# A nanobody against a phage tail assembly chaperone

A tryptophan on a helix of the target, a tail assembly chaperone from Caudoviricetes, offers a broad aromatic face amid acidic side chains. The binder is a nanobody, numbered sequentially here rather than by an antibody scheme. All structures and shifts in binding come from computation, not measurement.

Target sequence: MKITKVSALSGKTNEMDLDITEDRLLAWQNAADDDPNRFVQHAFPDLTDDEREFLITGVTQEEWDATFPPEEEDMDEADWVGR

Starting nanobody: QVQLQESGGGLVQAGGSLKLSCTASGLTDSIRAMGWFRQIARKKREFVASIRILASTTNYLDSVKGRFIISRDDAKNTLYLQMNSLKPEDTAVYYCAALALLPGTVPSELFNYWGQGTQVTVSS

Computed backbone of the complex, before any changes:
Amino acid sequence: MKITKVSALSGKTNEMDLDITEDRLLAWQNAADDDPNRFVQHAFPDLTDDEREFLITGVTQEEWDATFPPEEEDMDEADWVGR
Amino acid sequence: QVQLQESGGGLVQAGGSLKLSCTASGLTDSIRAMGWFRQIARKKREFVASIRILASTTNYLDSVKGRFIISRDDAKNTLYLQMNSLKPEDTAVYYCAALALLPGTVPSELFNYWGQGTQVTVSS
Repeated sequence: MKITKVSALSGKTNEMDLDITEDRLLAWQNAADDDPNRFVQHAFPDLTDDEREFLITGVTQEEWDATFPPEEEDMDEADWVGR
Repeated sequence: QVQLQESGGGLVQAGGSLKLSCTASGLTDSIRAMGWFRQIARKKREFVASIRILASTTNYLDSVKGRFIISRDDAKNTLYLQMNSLKPEDTAVYYCAALALLPGTVPSELFNYWGQGTQVTVSS
């Protein structure tokens, strides 16, 4: 199914076509605190780690690759003032 | 909220090894990546290493690649930095950092939670 989420990292709306059913998605989202299937890796063992990350955060592999590692310019004095 | 506490810093001779630890507490399920930064005297804080929580993908500062190893113990919510072949240039305050992604907000900085730092001093 197509899953649309706002990226918690960039604020962009991202979409991914995942090989899951809506029923599986809802079961994971509604899992009880003591249910082992509350963990994304247990609920979706058939997905990749990047697909599971998307379900949690809406962040794509492309966004992760653009963000890590931080470039030296991104770590200039303006980024760290007040620490 | 996430709290981070570093330990394992100290004084070591050049060529030696040290292992830093960082224990996370609070809303630890919100943590999506963790990393180590260092501040060398009179310089800006610099990135050292990072690890993603699910993918376990690591990234390293070029000058530490092959000498430092980042790892994580999921059961203990503990991040490690194994520092080998230490040089006097590695002398710094080392900071643990976390990227926690909370619903409805976008972080203004990549890493939004920080520890207090632990001093590493490498004597020649």

The tryptophan is the target's Trp64, and the starting binder surrounds it with Arg32, Ala33, Arg52 and Leu99. Binder Arg32 and Arg52 also form salt bridges with target Glu53 and Asp50, respectively. Each step changes the reference, meaning the best design so far, and is judged against it.

## CDR2 and CDR3 around the helices

Ala55Lys/Asn59Ile, both in CDR2, yields a binder predicted to grip the target less firmly than the reference. Ala55 only grazes the target's Asp49, while Asn59 rests on its Pro69. Lysine might seem suited to an acidic neighbor, but the variant has no dependable pose, and neither change can be singled out.

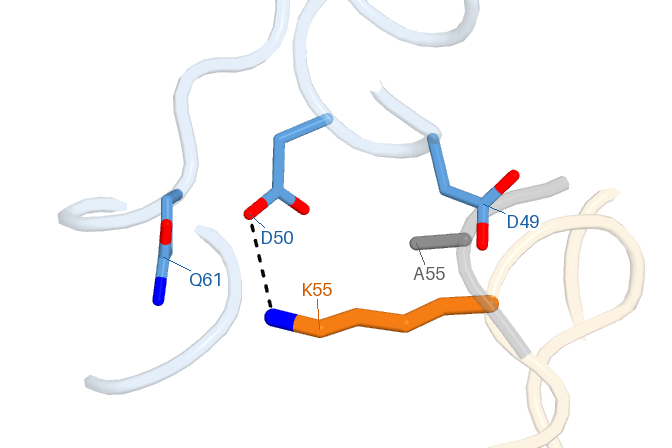
Ala55Lys near target Asp49, Asp50 and Gln61, with the old side chain gray, the new one orange and target residues blue. Here and below, any dashes link polar atoms that lie close in one sampled model; the description keeps to bonds found in a majority of the models.

In CDR3, Thr105Ile is probably neutral for predicted binding. Both side chains merely brush the target's Ala8. The pose shifts, bringing binder Phe111 onto target Pro70 but binder Glu109 near the like charge of target Glu73, effects that may cancel. The reference stays.

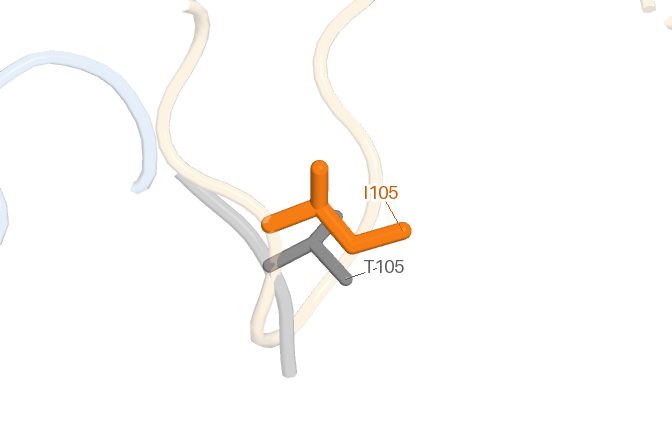
Thr105Ile, with no target residue close enough to draw.

Ala55Tyr/Phe111Tyr produces tighter predicted binding and becomes the reference. Tyr55 lies against the target's Asp49, Asp50 and Glu53 and hydrogen-bonds to Asp50, pairing a broad ring with a donor suited to a carboxylate. In CDR3, position 111 leaves target Phe68 and only skims Trp80 and Arg83. As the pose moves, binder Ala33 and Ser50 also leave Phe68, and binder Arg52 loses its salt bridge. Tyr55 looks the likelier contributor, though this step cannot separate the two.

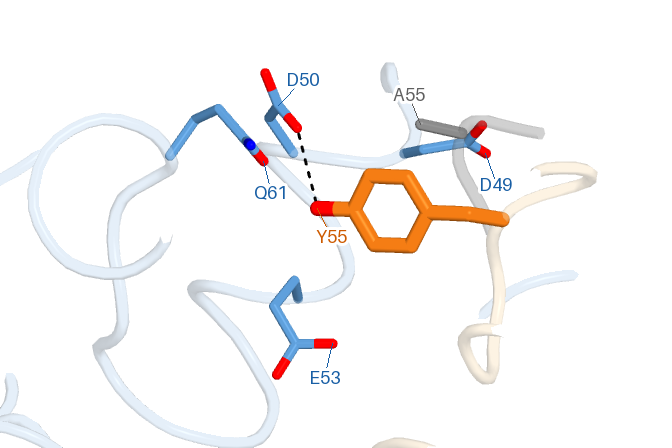
Ala55Tyr among target Asp49, Asp50, Glu53 and Gln61.

Leu110Gly gives a binder expected to hold the target less firmly. This CDR3 leucine sits on the target's Phe68 and makes a backbone hydrogen bond with its Arg83. The variant cannot be placed reliably; glycine presumably gives up the hydrophobic contact and loosens the loop.

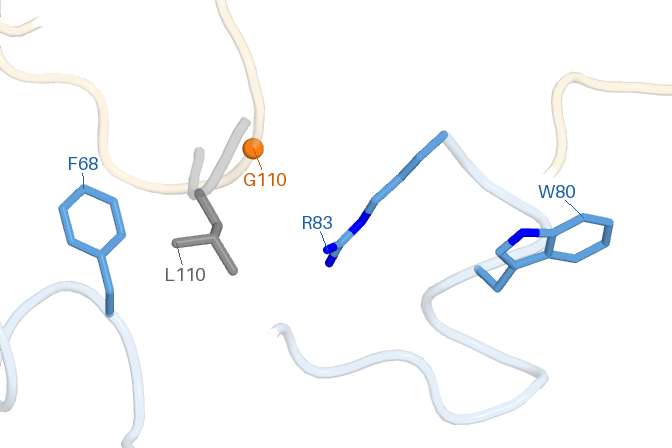
Leu110Gly with target Phe68, Trp80 and Arg83.

Also in CDR3, Thr105Val/Tyr111Leu probably makes a worse binder, by prediction. Thr105 has only a glancing contact with target Ala8, as does Tyr111 with target Trp80 and Arg83. These contacts do not explain the loss, and the new pose is uncertain.

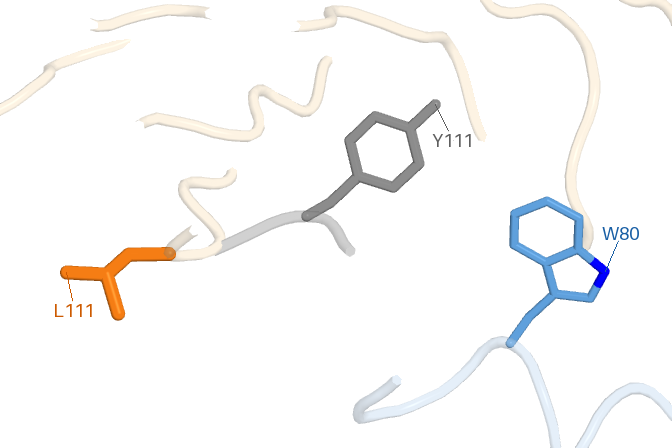
Tyr111Leu near target Trp80, with the variant laid onto the earlier design's pose.

Tyr55Ala/Glu109Gly leads to looser modelled binding. Alanine removes the ring and hydroxyl that meet the target's Asp49, Asp50 and Glu53, while glycine removes a CDR3 side chain at a position touching target Gly82. No convincing pose emerges, and either change could be responsible.

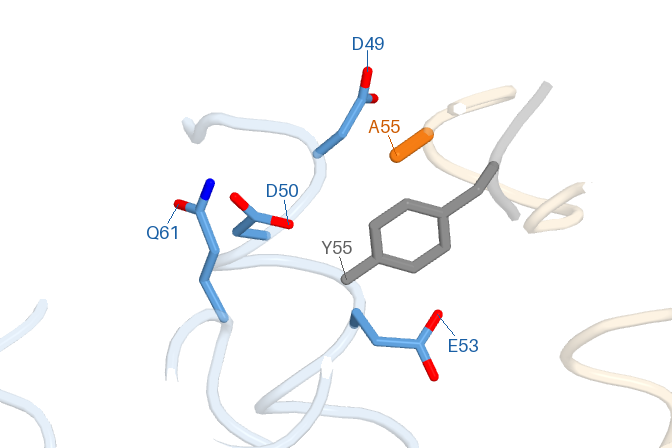
Tyr55Ala beside target Asp49, Asp50, Glu53 and Gln61.

## The tryptophan face and the acidic patch

Arg32Leu/Arg52Glu yields a binder predicted to grip far less firmly. In the reference, both arginines lean on the target's Trp64. CDR1's Arg32 also bridges to target Glu53 and touches Thr57, while CDR2's Arg52 hydrogen-bonds to target Gln61. The variant's position is unresolved, but trading two positive charges for a neutral and a negative one plausibly suits this acidic surface poorly.

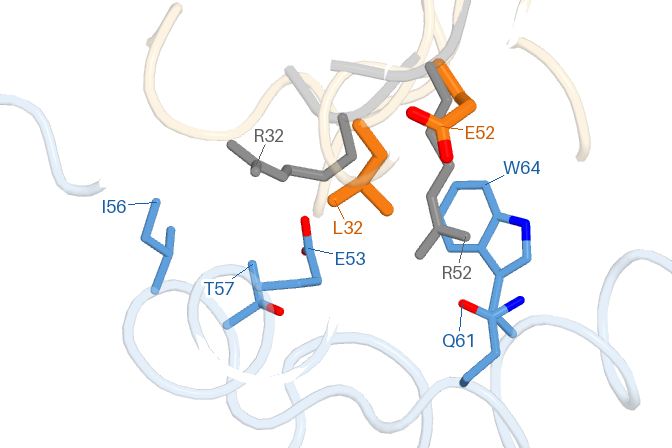
Arg52Glu and Arg32Leu, laid onto the earlier design's pose, with target Glu53, Ile56, Thr57, Gln61 and Trp64.

Across CDR2 and CDR3, Arg52Tyr/Thr105Ser is predicted to make a much worse binder. Thr105 hardly meets target Ala8, so suspicion falls on the loss of the arginine at target Gln61 and Trp64. Tyrosine can stack and hydrogen-bond, but has a different shape and no charge. With paired changes and no trustworthy pose, this remains an inference.

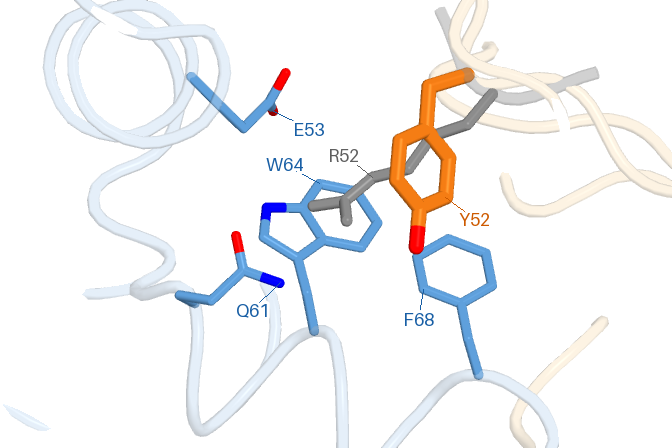
Arg52Tyr near target Glu53, Gln61, Trp64 and Phe68.

Tyr55Arg produces far looser computed binding, and the model settles on no clear arrangement. The tyrosine covers the target's Asp49, Asp50 and Glu53, so a positive replacement looks reasonable on charge alone. The result suggests that ring shape and hydroxyl placement matter more here.

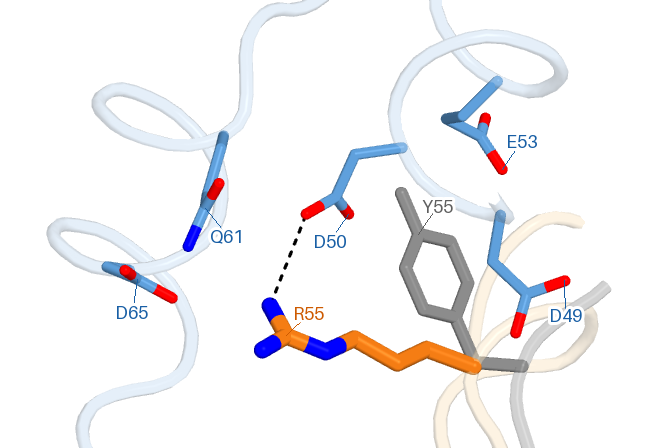
Tyr55Arg with target Asp49, Asp50, Glu53, Gln61 and Asp65.

Tyr55Leu leaves a binder with a much weaker predicted grip. Leucine keeps some hydrophobic bulk, but is not flat and cannot donate the hydrogen bond to target Asp50. Its placement is unreliable, and bulk alone seems insufficient.

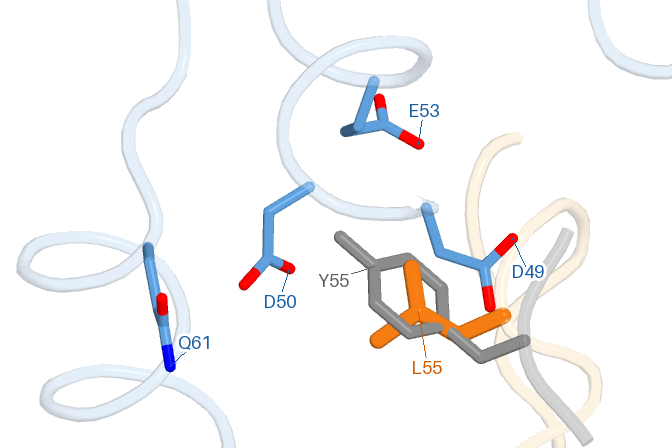
Tyr55Leu against target Asp49, Asp50, Glu53 and Gln61.

## The CDR3 contacts and their neighbors

In CDR1 and CDR3, Arg32Thr/Leu110Trp is expected to bind far worse. Threonine cannot reproduce the salt bridge to target Glu53, and tryptophan may be too large for the leucine's place on target Phe68. The variant has no credible pose to distinguish these explanations.

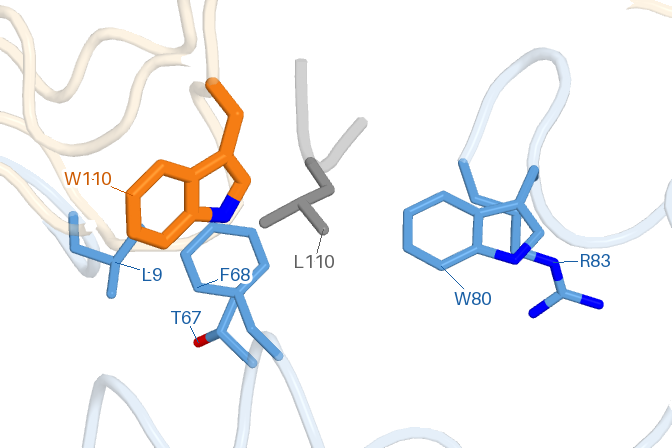
Leu110Trp, laid onto the earlier design's pose, with target Leu9, Thr67, Phe68, Trp80 and Arg83.

Leu101Val results in far looser predicted binding. This CDR3 leucine nestles against Ala8 and Leu9 in a target loop. Valine is also hydrophobic, but shorter and branched nearer the backbone, so it may fall short or distort CDR3. The model cannot place the variant with confidence.

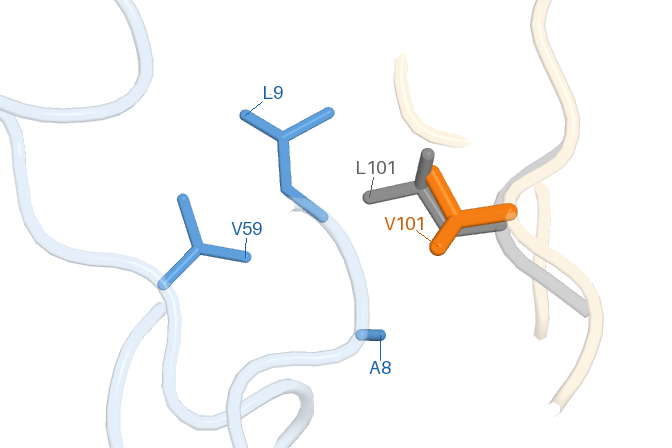
Leu101Val, laid onto the earlier design's pose, near target Ala8, Leu9 and Val59.

Ser108Pro/Glu109Gly yields a binder predicted to grip more firmly, and both changes carry forward. Neither new CDR3 residue touches the target consistently, and the contact of Glu109 with target Gly82 disappears. The pose shifts, however: binder Leu54 gains target Gln41 and Glu53, and Tyr55 adds a hydrogen bond to target Gln61. Reshaping the loop or shedding a negative charge may help indirectly. Glu109Gly also accompanied Tyr55Ala, which hints that the missing tyrosine caused that earlier loss.

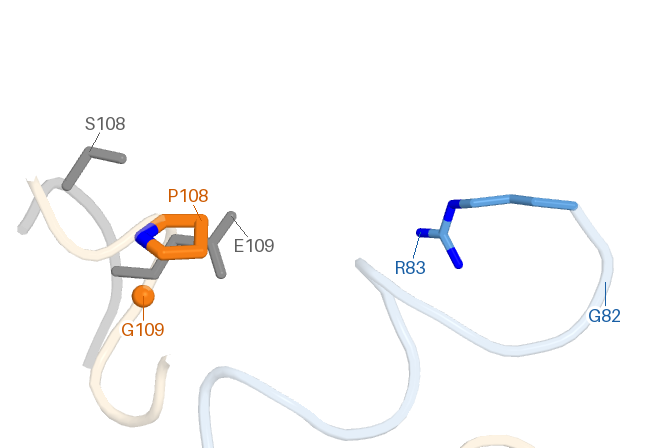
Glu109Gly and Ser108Pro near target Gly82 and Arg83.

## CDR1 and CDR2 against the helices

In CDR2, Arg52Ser is predicted to make a far worse binder. Serine is probably too short to keep the hydrogen bond to target Gln61 or lie on Trp64, and no firm pose is found. This single change isolates the arginine's importance and fits the losses involving glutamate and tyrosine here.

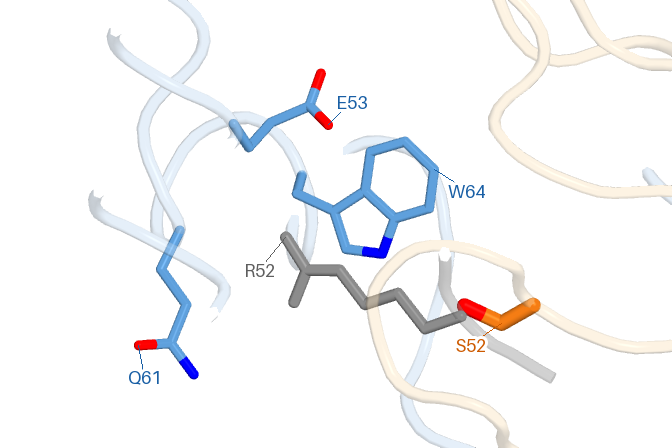
Arg52Ser with target Glu53, Gln61 and Trp64.

Arg32Ser/Leu99Ser produces much looser modelled binding. Arg32 bridges to the target's Glu53 and lies along Ile56, Thr57 and Trp64, while CDR3's Leu99 spans target Trp64 and Phe68. Two small polar residues would likely leave this aromatic surface poorly covered, though the pose is doubtful and their separate costs are unknown.

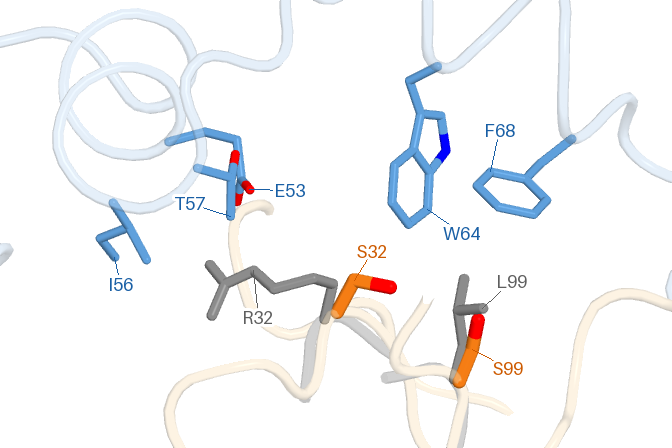
Arg32Ser and Leu99Ser, laid onto the earlier design's pose, with target Glu53, Ile56, Thr57, Trp64 and Phe68.

Leu54Phe/Tyr55Ser gives a binder expected to grip far less firmly. Leu54 fits among the target's Val40, Gln41, Arg52 and Glu53, where phenylalanine may be crowded. Serine is unlikely to match the tyrosine's hydrogen bonds to target Asp50 and Gln61. The pose is unresolved, and the loss of Tyr55 could suffice as an explanation.

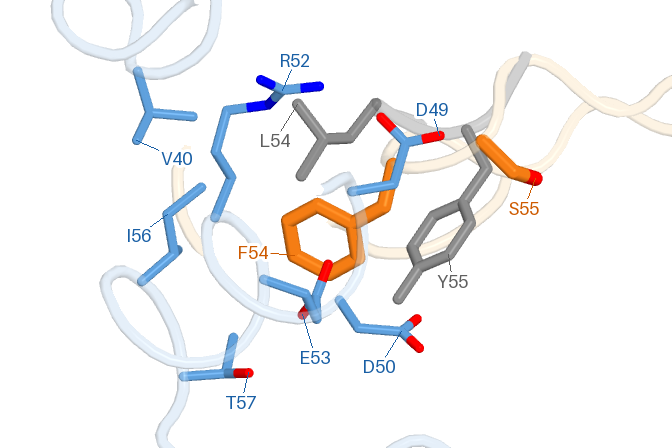
Leu54Phe and Tyr55Ser, laid onto the earlier design's pose, with target Val40, Asp49, Asp50, Arg52, Glu53, Ile56 and Thr57.

At the same CDR2 site, Tyr55Thr is predicted to be much worse, with no reliable placement. Threonine keeps a hydroxyl but holds it close to the backbone. Reaching target Asp50 and Gln61 while covering Asp49 and Glu53 seems to require the ring as well.

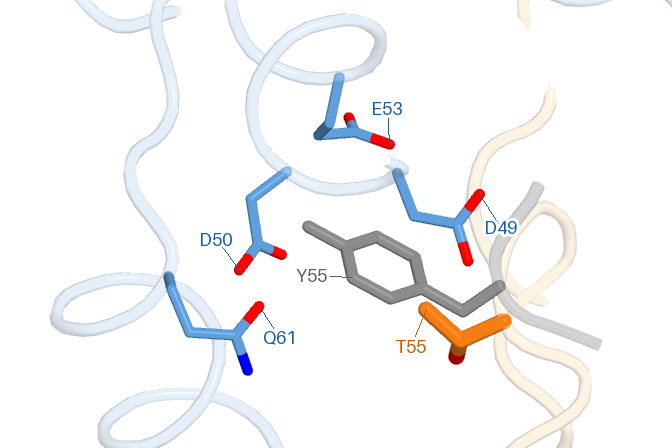
Tyr55Thr beside target Asp49, Asp50, Glu53 and Gln61.

Ala33Arg produces far tighter predicted binding and becomes the reference. Alanine at this CDR1 position scarcely reaches the target's Trp64. Arginine lies against it and forms a salt bridge with target Glu71, apparently serving aromatic and acidic neighbors at once. In the shifted pose, binder Ser50 hydrogen-bonds to Glu71, and framework Phe47 and Phe37 settle on target Glu71 and Trp80, respectively.

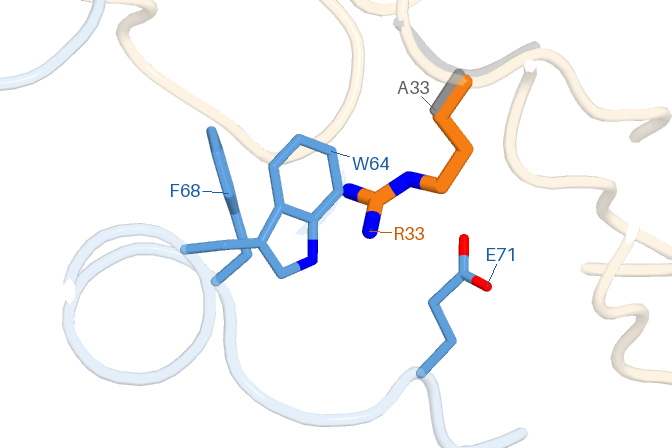
Ala33Arg with target Trp64, Phe68 and Glu71.

Leu54Asn yields a binder with a weaker predicted grip, so leucine stays. Asparagine keeps the contact with target Val40 and hydrogen-bonds to Gln41, but no longer rests against the target's Arg52 and Glu53. Binder Tyr55 gains a hydrogen bond to the backbone of target Asp49 while losing its packing on Asp50. The new polar bonds apparently do not repay the lost fit.

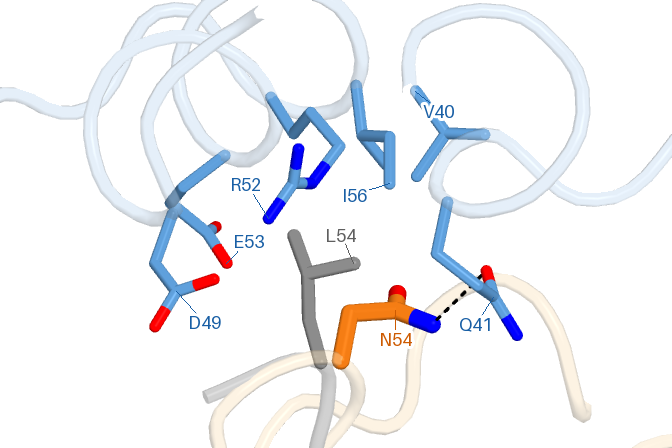
Leu54Asn among target Val40, Gln41, Asp49, Arg52, Glu53 and Ile56.

## The whole interface

The best design carries Ala33Arg/Ala55Tyr/Ser108Pro/Glu109Gly/Phe111Tyr. It is predicted to bind far better than the start, with a confidently modelled interface.

Final nanobody: QVQLQESGGGLVQAGGSLKLSCTASGLTDSIRRMGWFRQIARKKREFVASIRILYSTTNYLDSVKGRFIISRDDAKNTLYLQMNSLKPEDTAVYYCAALALLPGTVPPGLYNYWGQGTQVTVSS

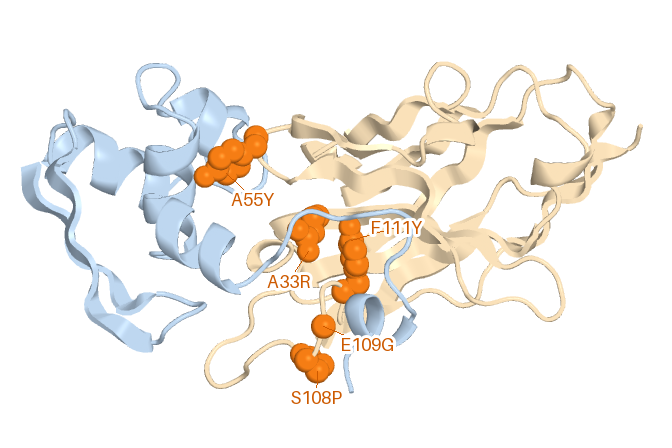
The final complex, target pale blue and binder pale orange, with side chains that differ from the start as orange spheres.

The predictions favor arginines around the target's Trp64, each with a polar partner: binder Arg32 with Glu53, Arg33 with Glu71 and Arg52 with Gln61. Single changes support positions 33 and 52, while Arg32 is only ever replaced in pairs. At the target's Asp49, Asp50 and Glu53 they favor tyrosine at binder position 55, over arginine, leucine or threonine.

They also favor leucines at binder positions 54, 101 and 110, resting on target Val40, Leu9 and Phe68, respectively. Binder Leu99 covers Trp64 and Phe68, though it is never tested alone. Binder Phe37, Phe47, Leu110, Tyr111 and Trp114 gather around the target's Trp80, with Tyr111 also hydrogen-bonding to target Glu71. Proline and glycine at binder positions 108 and 109 are favored as a pair, without steady contacts of their own.

By these predictions, a design should avoid stripping the arginines, shortening the leucines or trading close packing for a polar bond. Positive charge is no general remedy on this acidic target: it appears to help where the side chain also fits the surface.